# Designing a minibinder for a strand edge on Rrp41

An exposed β-strand poses two chemical problems at once: its backbone offers hydrogen bonds that demand precise geometry, while the side chains around it need partners of suitable shape and polarity. This site on the exosome complex component Rrp41 has such a strand, next to a helix carrying both hydrophobic and charged residues.

Target sequence: MGGREATMVLMDENGKRCDGRTVDEPRRIMIKAGGLKNADGSSYIEFGDNKILVGVFGPRDVHPKHMSDTDTGILRVRYHMEPFSVGERKNPAPSRREIEISKVIKEALEPAVMLEKFPRTAVDVFIEVLQADGGTRCAALTAASVALADAGIPMRDMVAAIAAGKVADTVILDVNNEEDQAGQADMPIGYMPNLEKITLLQLDGVLTPEEYKKCIQVGVDGCKLVYELQKKALNDKYFGNKGD

Starting minibinder, 76 residues: MTFHVELPDGRTWLYRLPADPGWEDRFVAFLKKIVREVNGDDDDEDANKPLDLKLRQTMKPRDLDDDDEDETVRRR

Modelled complex:
């Protein structure tokens, strides 16, 4: 089912994907730190045709108080897809998928955030998906990491994220929506580049064990590229006005 | 890091991924064990065969789990 259809639609004889990328080439990524006047920190990301805005608030007191943790801060993440982010209008109430993605992003960020430094408080991360084209959880996680840094939240590392996958029997970097729908595997990866630890690893699809290893390596290498863009975004905001 | 590894037929495992260097090869070895179990293969057969699965992180917040248990815990 997957292999022949993926070959017809997804990759030509020269290894070019339907959008012109090579197998190890990410989509264009632009990250901006800041931009939301009323947030404590924020970011905006374009990751291919994905467009995602993140606002961070806190650390602030938790209400009601019994929801707090006396020994650490807590991180609360809301991932929301705007009704216009996809071709079919969405119900504004949280979907099961949005709840799951919120939890996955929260858990991927927690190892990078020094939660012990702000006990009894919470940091809220609001993620608004304005336009979706596959890989939004990775784009959102990448942008959320920048927004947390922009908010001055104590962090051990950044978390960079991108997906590896397989289309037309070939391992690729940065799976878009069409490739996810028609391809063979999708493997979102989140990675702390300085601590060298994966904080997000999911998979849906069909791979051999050695292809799993290759996807992980391709994805980790991709995360290192994304990390350079996260650093650039923060540097541009905080140091870019200096010699313009 | 701990995962649910789920097959289309509903079989699941919990797998605790080591954080140390060389974890990739141990992950491959774990997946080959699943391939052999699914296919009924002997230990000496090549297990680099396609495996259809979902892999999802669990709720446990342990990033530095040094693993006083092995890499697999079968839920069923």
């Amino acid at each position: 089912m997957g292999g022949r259809e993926a070959t017809m639609v997804l990759m030509d004889e020269n290894g070019k994907r339907c959008d012109g990328r090579t197998v190890d080439e990410p989509r264009r990524i632009m990250i901006k730190a800041g931009g939301l006047k009323n947030a404590d920190g924020s970011s905006y990301i374009e990751f291919g045709d994905n467009k995602i805005l993140v606002g961070v608030f806190g650390p602030r007191d938790v209400h009601p108080k019994h929801m707090s943790d006396t020994d650490t801060g807590i991180l609360r993440v809301r991932y929301h897809m705007e009704p216009f982010s996809v071709g079919e209008r969405k119900n504004p109430a949280p979907s099961r998928r949005e709840i799951e993605i919120s939890k996955v992003i929260k858990e991927a960020l927690e190892p990078a955030v020094m939660l012990e430094k702000f006990p009894r408080t919470a940091v809220d991360v609001f993620i608004e998906v304005l336009q979706a084209d596959g890989g939004t959880r990775c784009a959102a996680l990448t942008a959320a990491s920048v927004a947390l840094a922009d908010a001055g939240i104590p962090m051990r590392d950044m978390v960079a994220a991108i997906a590896a996958g397989k289309v037309a029997d070939t391992v690729i970097l940065d799976v878009n929506n069409e490739e996810d729908q028609a391809g063979q595997a999708d493997m979102p990866i989140g990675y702390m580049p300085n601590l060298e630890k994966i904080t997000l690893l999911q998979l849906d699809g069909v791979l051999t064990p050695e292809e799993y290893k290759k996807c992980i390596q391709v994805g980790v290498d991709g995360c290192k590229l994304v990390y350079e863009l996260q650093k650039k975004a923060l540097n541009d905001k905080y140091f870019g006005n200096k010699g313009d | 890091m701990t995962f649910h590894v789920e097959l289309p037929d509903g079989r699941t495992w919990l797998y605790r991924l080591p954080a140390d260097p060389g974890w990739e090869d141990r992950f491959v070895a774990f997946l080959k064990k699943i391939v052999r179990e699914v296919n009924g293969d002997d230990d000496d057969e090549d297990a680099n065969k396609p495996l259809d699965l979902k892999l999802r992180q669990t709720m446990k917040p342990r990033d530095l789990d040094d693993d006083d248990e092995d890499e697999t815990v079968r839920r069923r």

All structures and outcomes here come from computation, not measurement.

Initially, the binder's third strand pairs through Leu51, Leu53 and Leu55 with the backbone of target Leu207, Gly205 and Leu203. Its first helix lies across target Pro209, Tyr212 and Ile216 and forms salt bridges with Glu210 and Lys213. Each step edits the current lead, meaning the best design so far, and is judged against it.

## Step 1: L31F

L31F is predicted to make the binder bind the target worse. Leu31, in the binder's first helix, rests against target Pro209 and Tyr212, and phenylalanine keeps both partners. Nearby contacts rearrange, however: some appear, while binder Asp25 loses its salt bridge to target Lys213 and binder Val28 leaves target Pro209. The larger ring may disturb how the helix sits. The starting design remains the current lead.

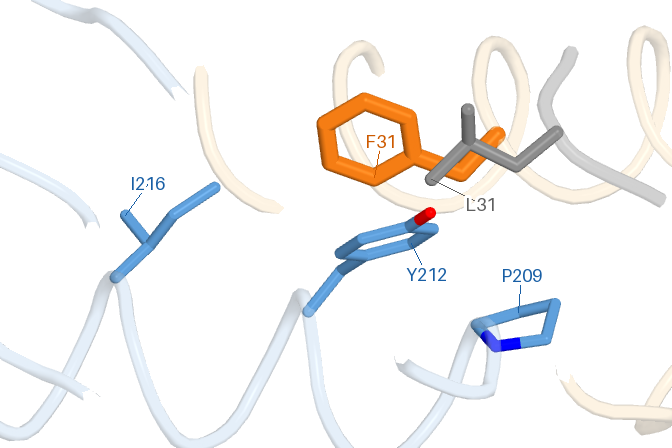
L31F beside target Pro209, Tyr212 and Ile216, with the old side chain gray, the new one orange and target residues blue. Throughout, dashed lines are the polar contacts of just the one model drawn; the text counts only contacts that most of the models share.

## Step 2: M59L

With M59L, the binder's modelled hold on the target tightens. Met59, in a binder loop, touches only target Lys103, whereas leucine also reaches Val104 and Glu107. Its branched shape probably fits better against the valine and the carbon stems of the charged residues. M59L is carried forward.

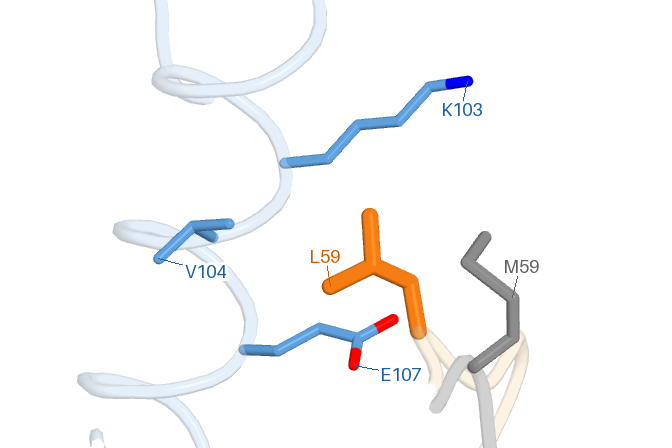
M59L with target Lys103, Val104 and Glu107.

## Step 3: A47I

A47I is likely a major setback. Ala47, in a binder loop, only grazes target Pro209. Isoleucine does no more, but the binder's pose shifts. A bulky, β-branched residue may be hard for this loop to accommodate, although the direct contacts do not establish that. Ala47 stays.

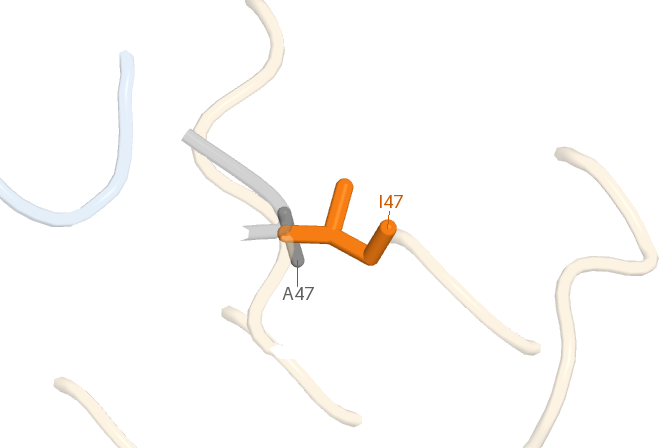
A47I, with no target residue near enough to draw.

## Step 4: M1W

With M1W in place, the binder is expected to bind far worse. Met1, on the binder's first strand, lies against target Ile198 and Thr199, and tryptophan extends that patch to Leu200 and Leu201. Further contacts appear elsewhere, so the contacts do not explain the loss. Touching more of the target is no guarantee of a better fit, and the edit is dropped.

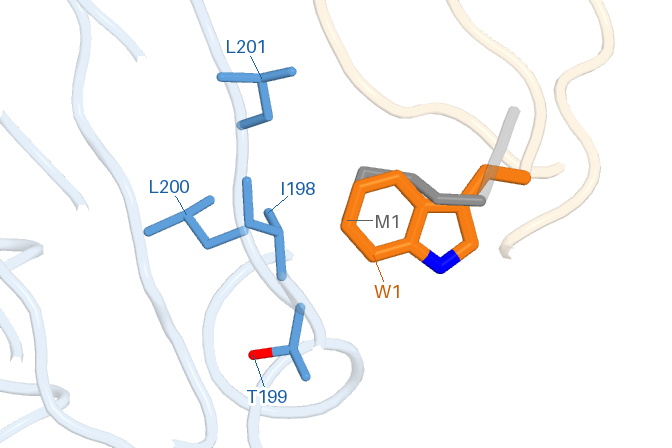
M1W with target Ile198, Thr199, Leu200 and Leu201.

## Step 5: L53A

L53A makes predicted binding far worse. Leu53, on the binder's third strand, forms a backbone hydrogen bond with target Gly205 and leans on target Tyr212. The alanine variant cannot be placed reliably, so its contacts are unknown. Alanine has the same backbone groups, which suggests that the leucine side chain is needed to support the pairing. Leu53 is retained.

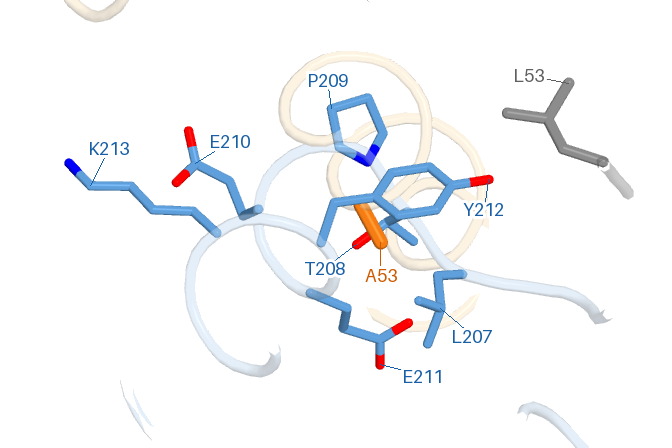
L53A laid onto the earlier design's pose, with target residues Leu207 through Lys213.

## Step 6: Q57M

With Q57M, the computed hold on the target tightens greatly. Gln57, further along the binder's third strand, hydrogen-bonds to the backbone of target Thr199 and Leu201 and touches Leu200. Methionine nestles against target Ile198, Thr199 and Leu201, and its own backbone pairs with that of Leu201. A flexible, nonpolar side chain plausibly suits this largely hydrophobic patch while letting the strand pairing run further.

Elsewhere, binder Leu53, Leu59 and Pro61 gain contacts with target Leu203, Pro111 and Glu110, respectively, while binder Met1 and Phe3 lose theirs. Q57M joins M59L in the current lead.

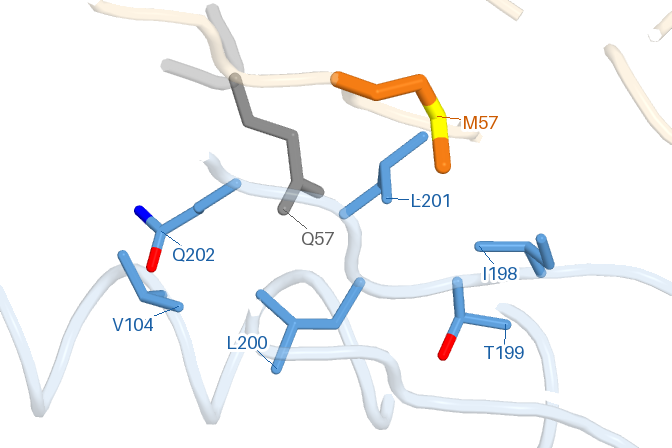
Q57M with target Val104 and the stretch from Ile198 to Gln202.

## Step 7: R56L

R56L is likely a large setback. Arg56, on the binder's third strand, only brushes target Leu201 and Gln202. Leucine sits more closely against Gln202, but binder Leu53 loses target Tyr212 and binder Leu59 loses target Pro111. The local gain seems to cost more valuable packing on either side, so Arg56 stays.

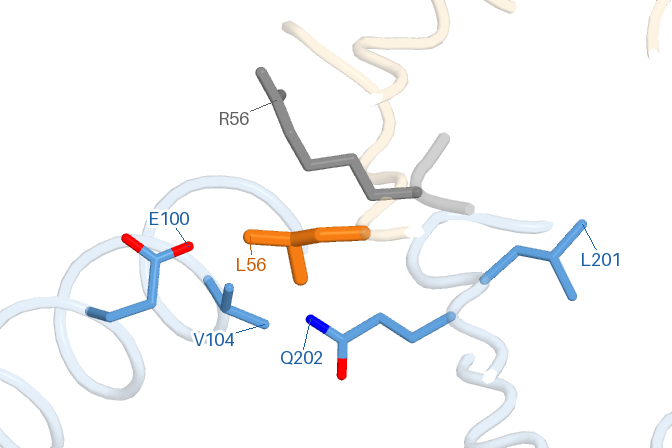
R56L with target Glu100, Val104, Leu201 and Gln202.

## Step 8: K54R

With K54R in place, the binder is predicted to bind about the same. Lys54, on the binder's third strand, lies against target Asp204, while arginine makes only glancing contact with Leu203 and Asp204. Both keep a positive charge near the acidic residue, which may be why the swap matters little. The current lead keeps lysine.

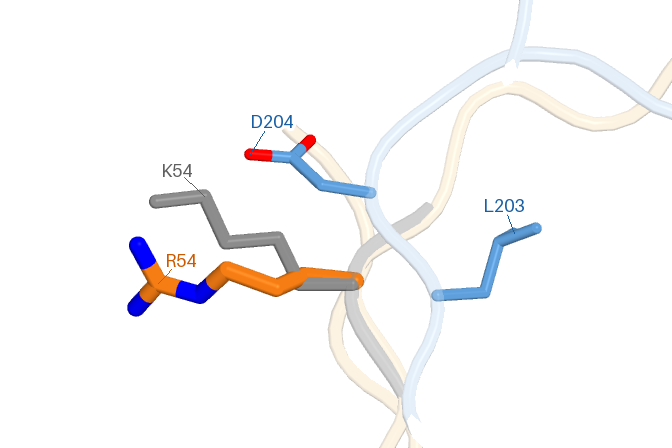
K54R with target Leu203 and Asp204.

## Step 9: M57T

M57T makes the binder's expected binding worse. On the binder's third strand, threonine preserves the backbone pairing and packing with target Leu201 and adds another hydrogen bond to its backbone. It lacks methionine's contacts with target Ile198 and Thr199, though. Since both glutamine and threonine trail methionine, nonpolar reach appears more useful here than side-chain hydrogen bonding. Met57 is kept.

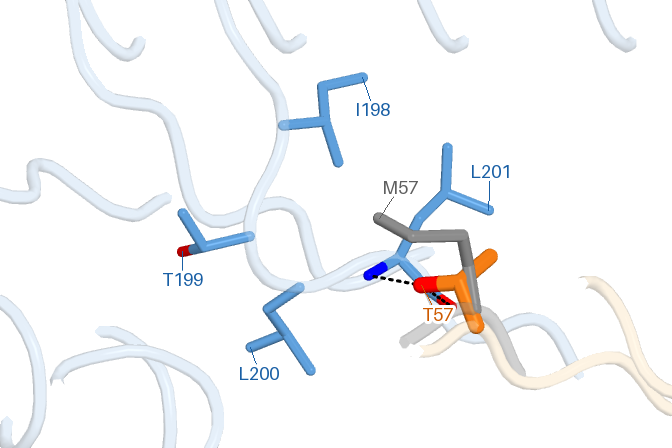
M57T with target Ile198, Thr199, Leu200 and Leu201.

## Step 10: L64F

With L64F, the modelled hold is essentially unchanged. Leu64, in the binder's second helix, touches target Pro111, whereas phenylalanine meets target Lys197 instead. Binder Leu59 also loses Pro111, and binder Phe3 regains target Leu201. These exchanges may roughly cancel, and the edit is not adopted.

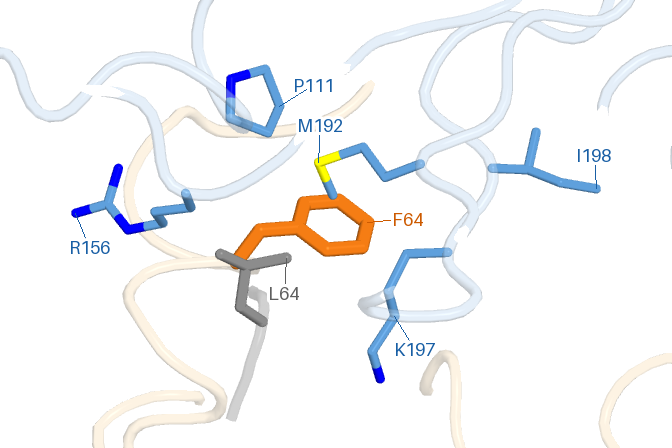
L64F with target Pro111, Arg156, Met192, Lys197 and Ile198.

## Step 11: D20L

D20L is likely a wash. Asp20, in a binder loop, scarcely reaches target Lys197, and leucine finds no consistent partner. Binder Leu53 loses its contact with target Leu203 without evident cost. Position 20 seems too peripheral for either the charge or the hydrophobic surface to count, so the current lead stands.

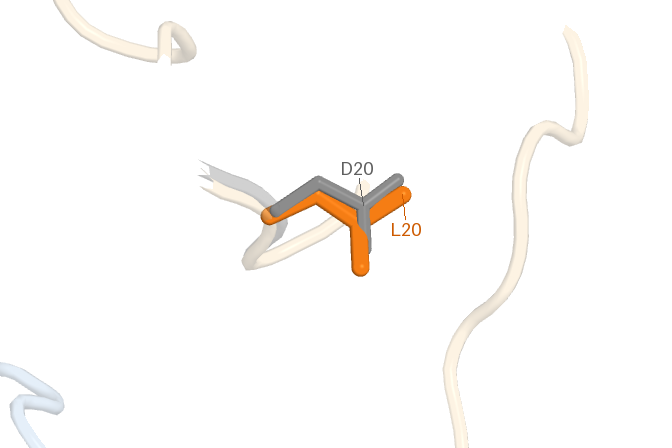
D20L, with no target residue within drawing range.

## Step 12: D52E

With D52E in place, predicted binding stays about the same. Asp52, on the binder's third strand, rests on target Val206, as does glutamate. The charge and partner are preserved, and the extra methylene apparently adds little. Asp52 remains.

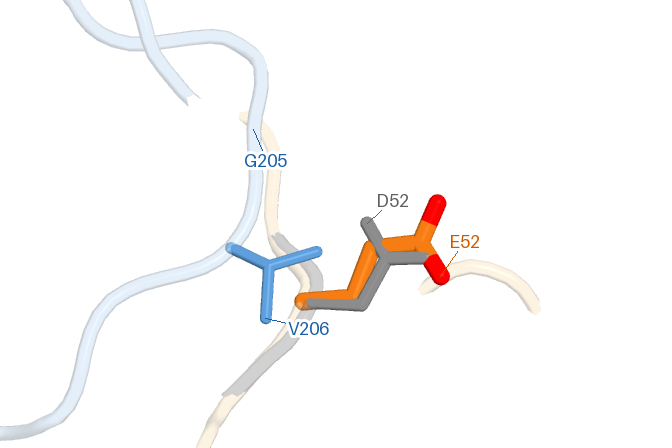
D52E with target Gly205 and Val206.

## Step 13: L51R

L51R makes computed binding far worse. Leu51, on the binder's third strand, pairs with the backbone of target Leu207, and arginine retains that bond. Around it, binder Val35 leaves target Pro209, binder Asn48 loses its hydrogen bond to target Thr208, and binder Leu53 leaves target Leu203. Binder Asp52 also comes close to the like charge of target Asp204. A long, charged side chain may unsettle the way strand, loop and helix sit together. The edit is discarded.

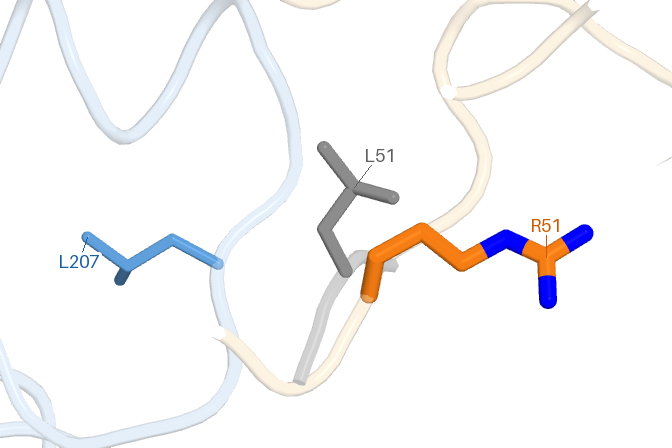
L51R with target Leu207.

## Step 14: L31K

With L31K, the predicted hold loosens sharply. In the binder's first helix, lysine keeps leucine's contact with target Pro209 and adds a hydrogen bond to the backbone of target Leu207, but gives up Tyr212. Binder Phe27, Val35 and Leu53 lose target Ile216, Pro209 and Tyr212, respectively, and binder Asp52 again approaches target Asp204.

One hydrogen bond probably cannot repay the cost of putting a charge into this hydrophobic cluster. Together with L31F, this suggests that both size and polarity matter here. Leu31 stays.

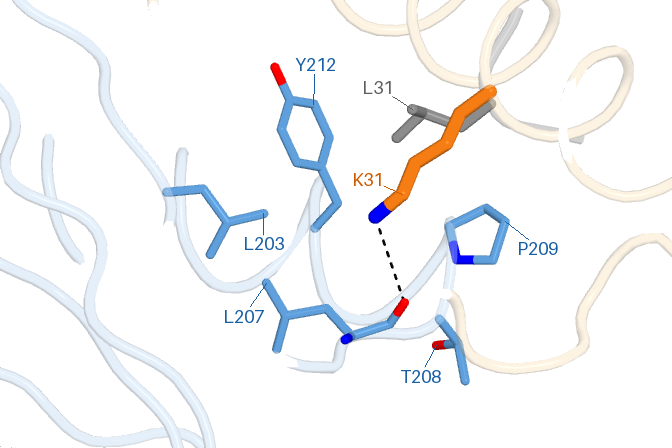
L31K with target Leu203, Leu207, Thr208, Pro209 and Tyr212.

## Step 15: K49R

K49R is likely neutral. Lys49, in a binder loop, skims target Leu207, Thr208 and Pro209, and arginine does the same. With the charge conserved and neither residue closely engaged, there seems little to gain or lose. The current lead is unchanged.

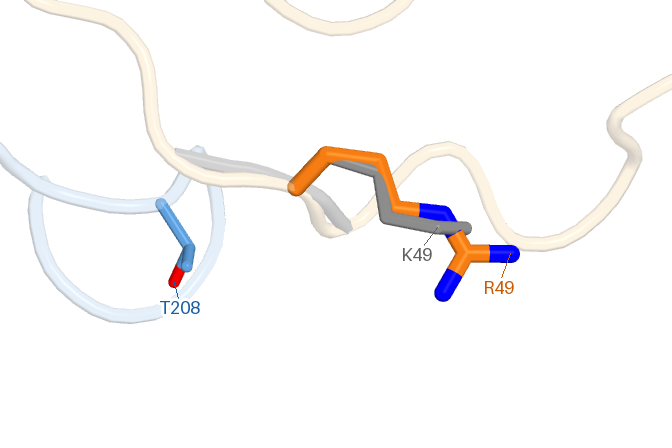
K49R with target Thr208.

## Step 16: A19N

With A19N in place, the binder is expected to bind much as before. Ala19, in a binder loop, touches target Lys197 and hydrogen-bonds to it through the binder's backbone. Asparagine keeps both interactions, presumably because they ask little of the side chain. Binder Phe3 and Met57 pick up target Leu201 and Leu200, respectively, while binder Pro61 loses target Glu110. The edit is not carried forward.

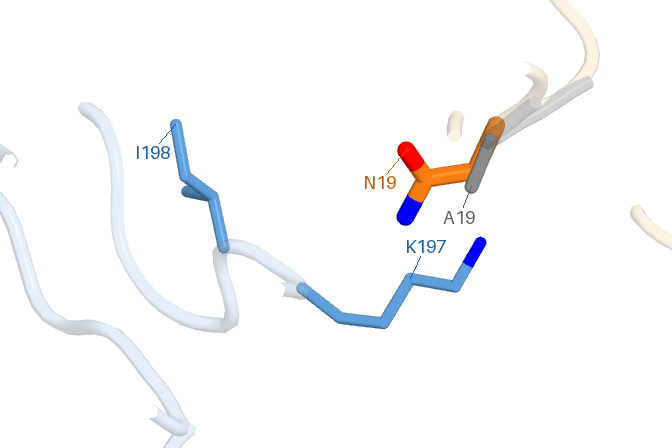
A19N with target Lys197 and Ile198.

## The resulting design and what the target wants

The best design carries Q57M and M59L. It is predicted to bind far better than the start, and its interface is modelled with confidence.

Final sequence: MTFHVELPDGRTWLYRLPADPGWEDRFVAFLKKIVREVNGDDDDEDANKPLDLKLRMTLKPRDLDDDDEDETVRRR

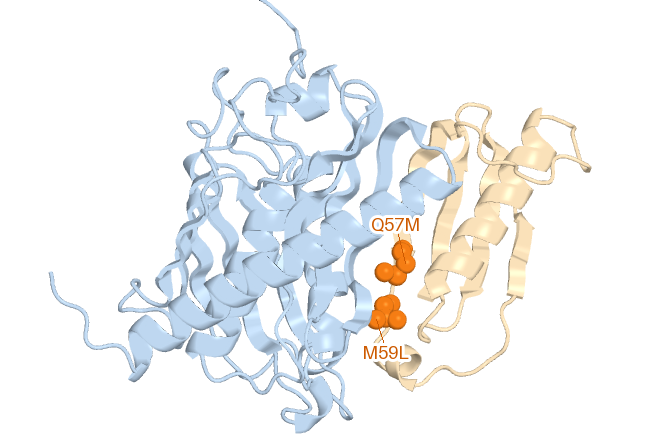
The final complex, with the target pale blue, the binder pale orange and the side chains changed by Q57M and M59L as orange spheres.

The predictions favor a binder strand that pairs with target Leu207, Gly205, Leu203 and Leu201 through positions 51, 53, 55 and 57, all bearing substantial nonpolar side chains. Leucine outperforms arginine at 51 and alanine at 53, and methionine outperforms both polar alternatives at 57. In the following loop, leucine is preferred to methionine at 59 and ends up against target Pro111 and Thr199.

Beside that strand, binder Trp23, Phe27, Val28, Leu31 and Val35 cover the hydrophobic surface around target Pro209, Tyr212 and Ile216, with a medium-sized aliphatic residue favored at 31. Binder Asp25 and Lys32 supply salt bridges and Asn48 supplies hydrogen bonds, though none of those three is tested directly.

The substitutions tried at binder positions 19, 20, 49, 52, 54 and 64 make little difference. The predictions argue against charge at 31 or 51, truncation at 53, extra bulk at 1, 31 or 47, and leucine in place of Arg56, even where such an edit creates a new contact.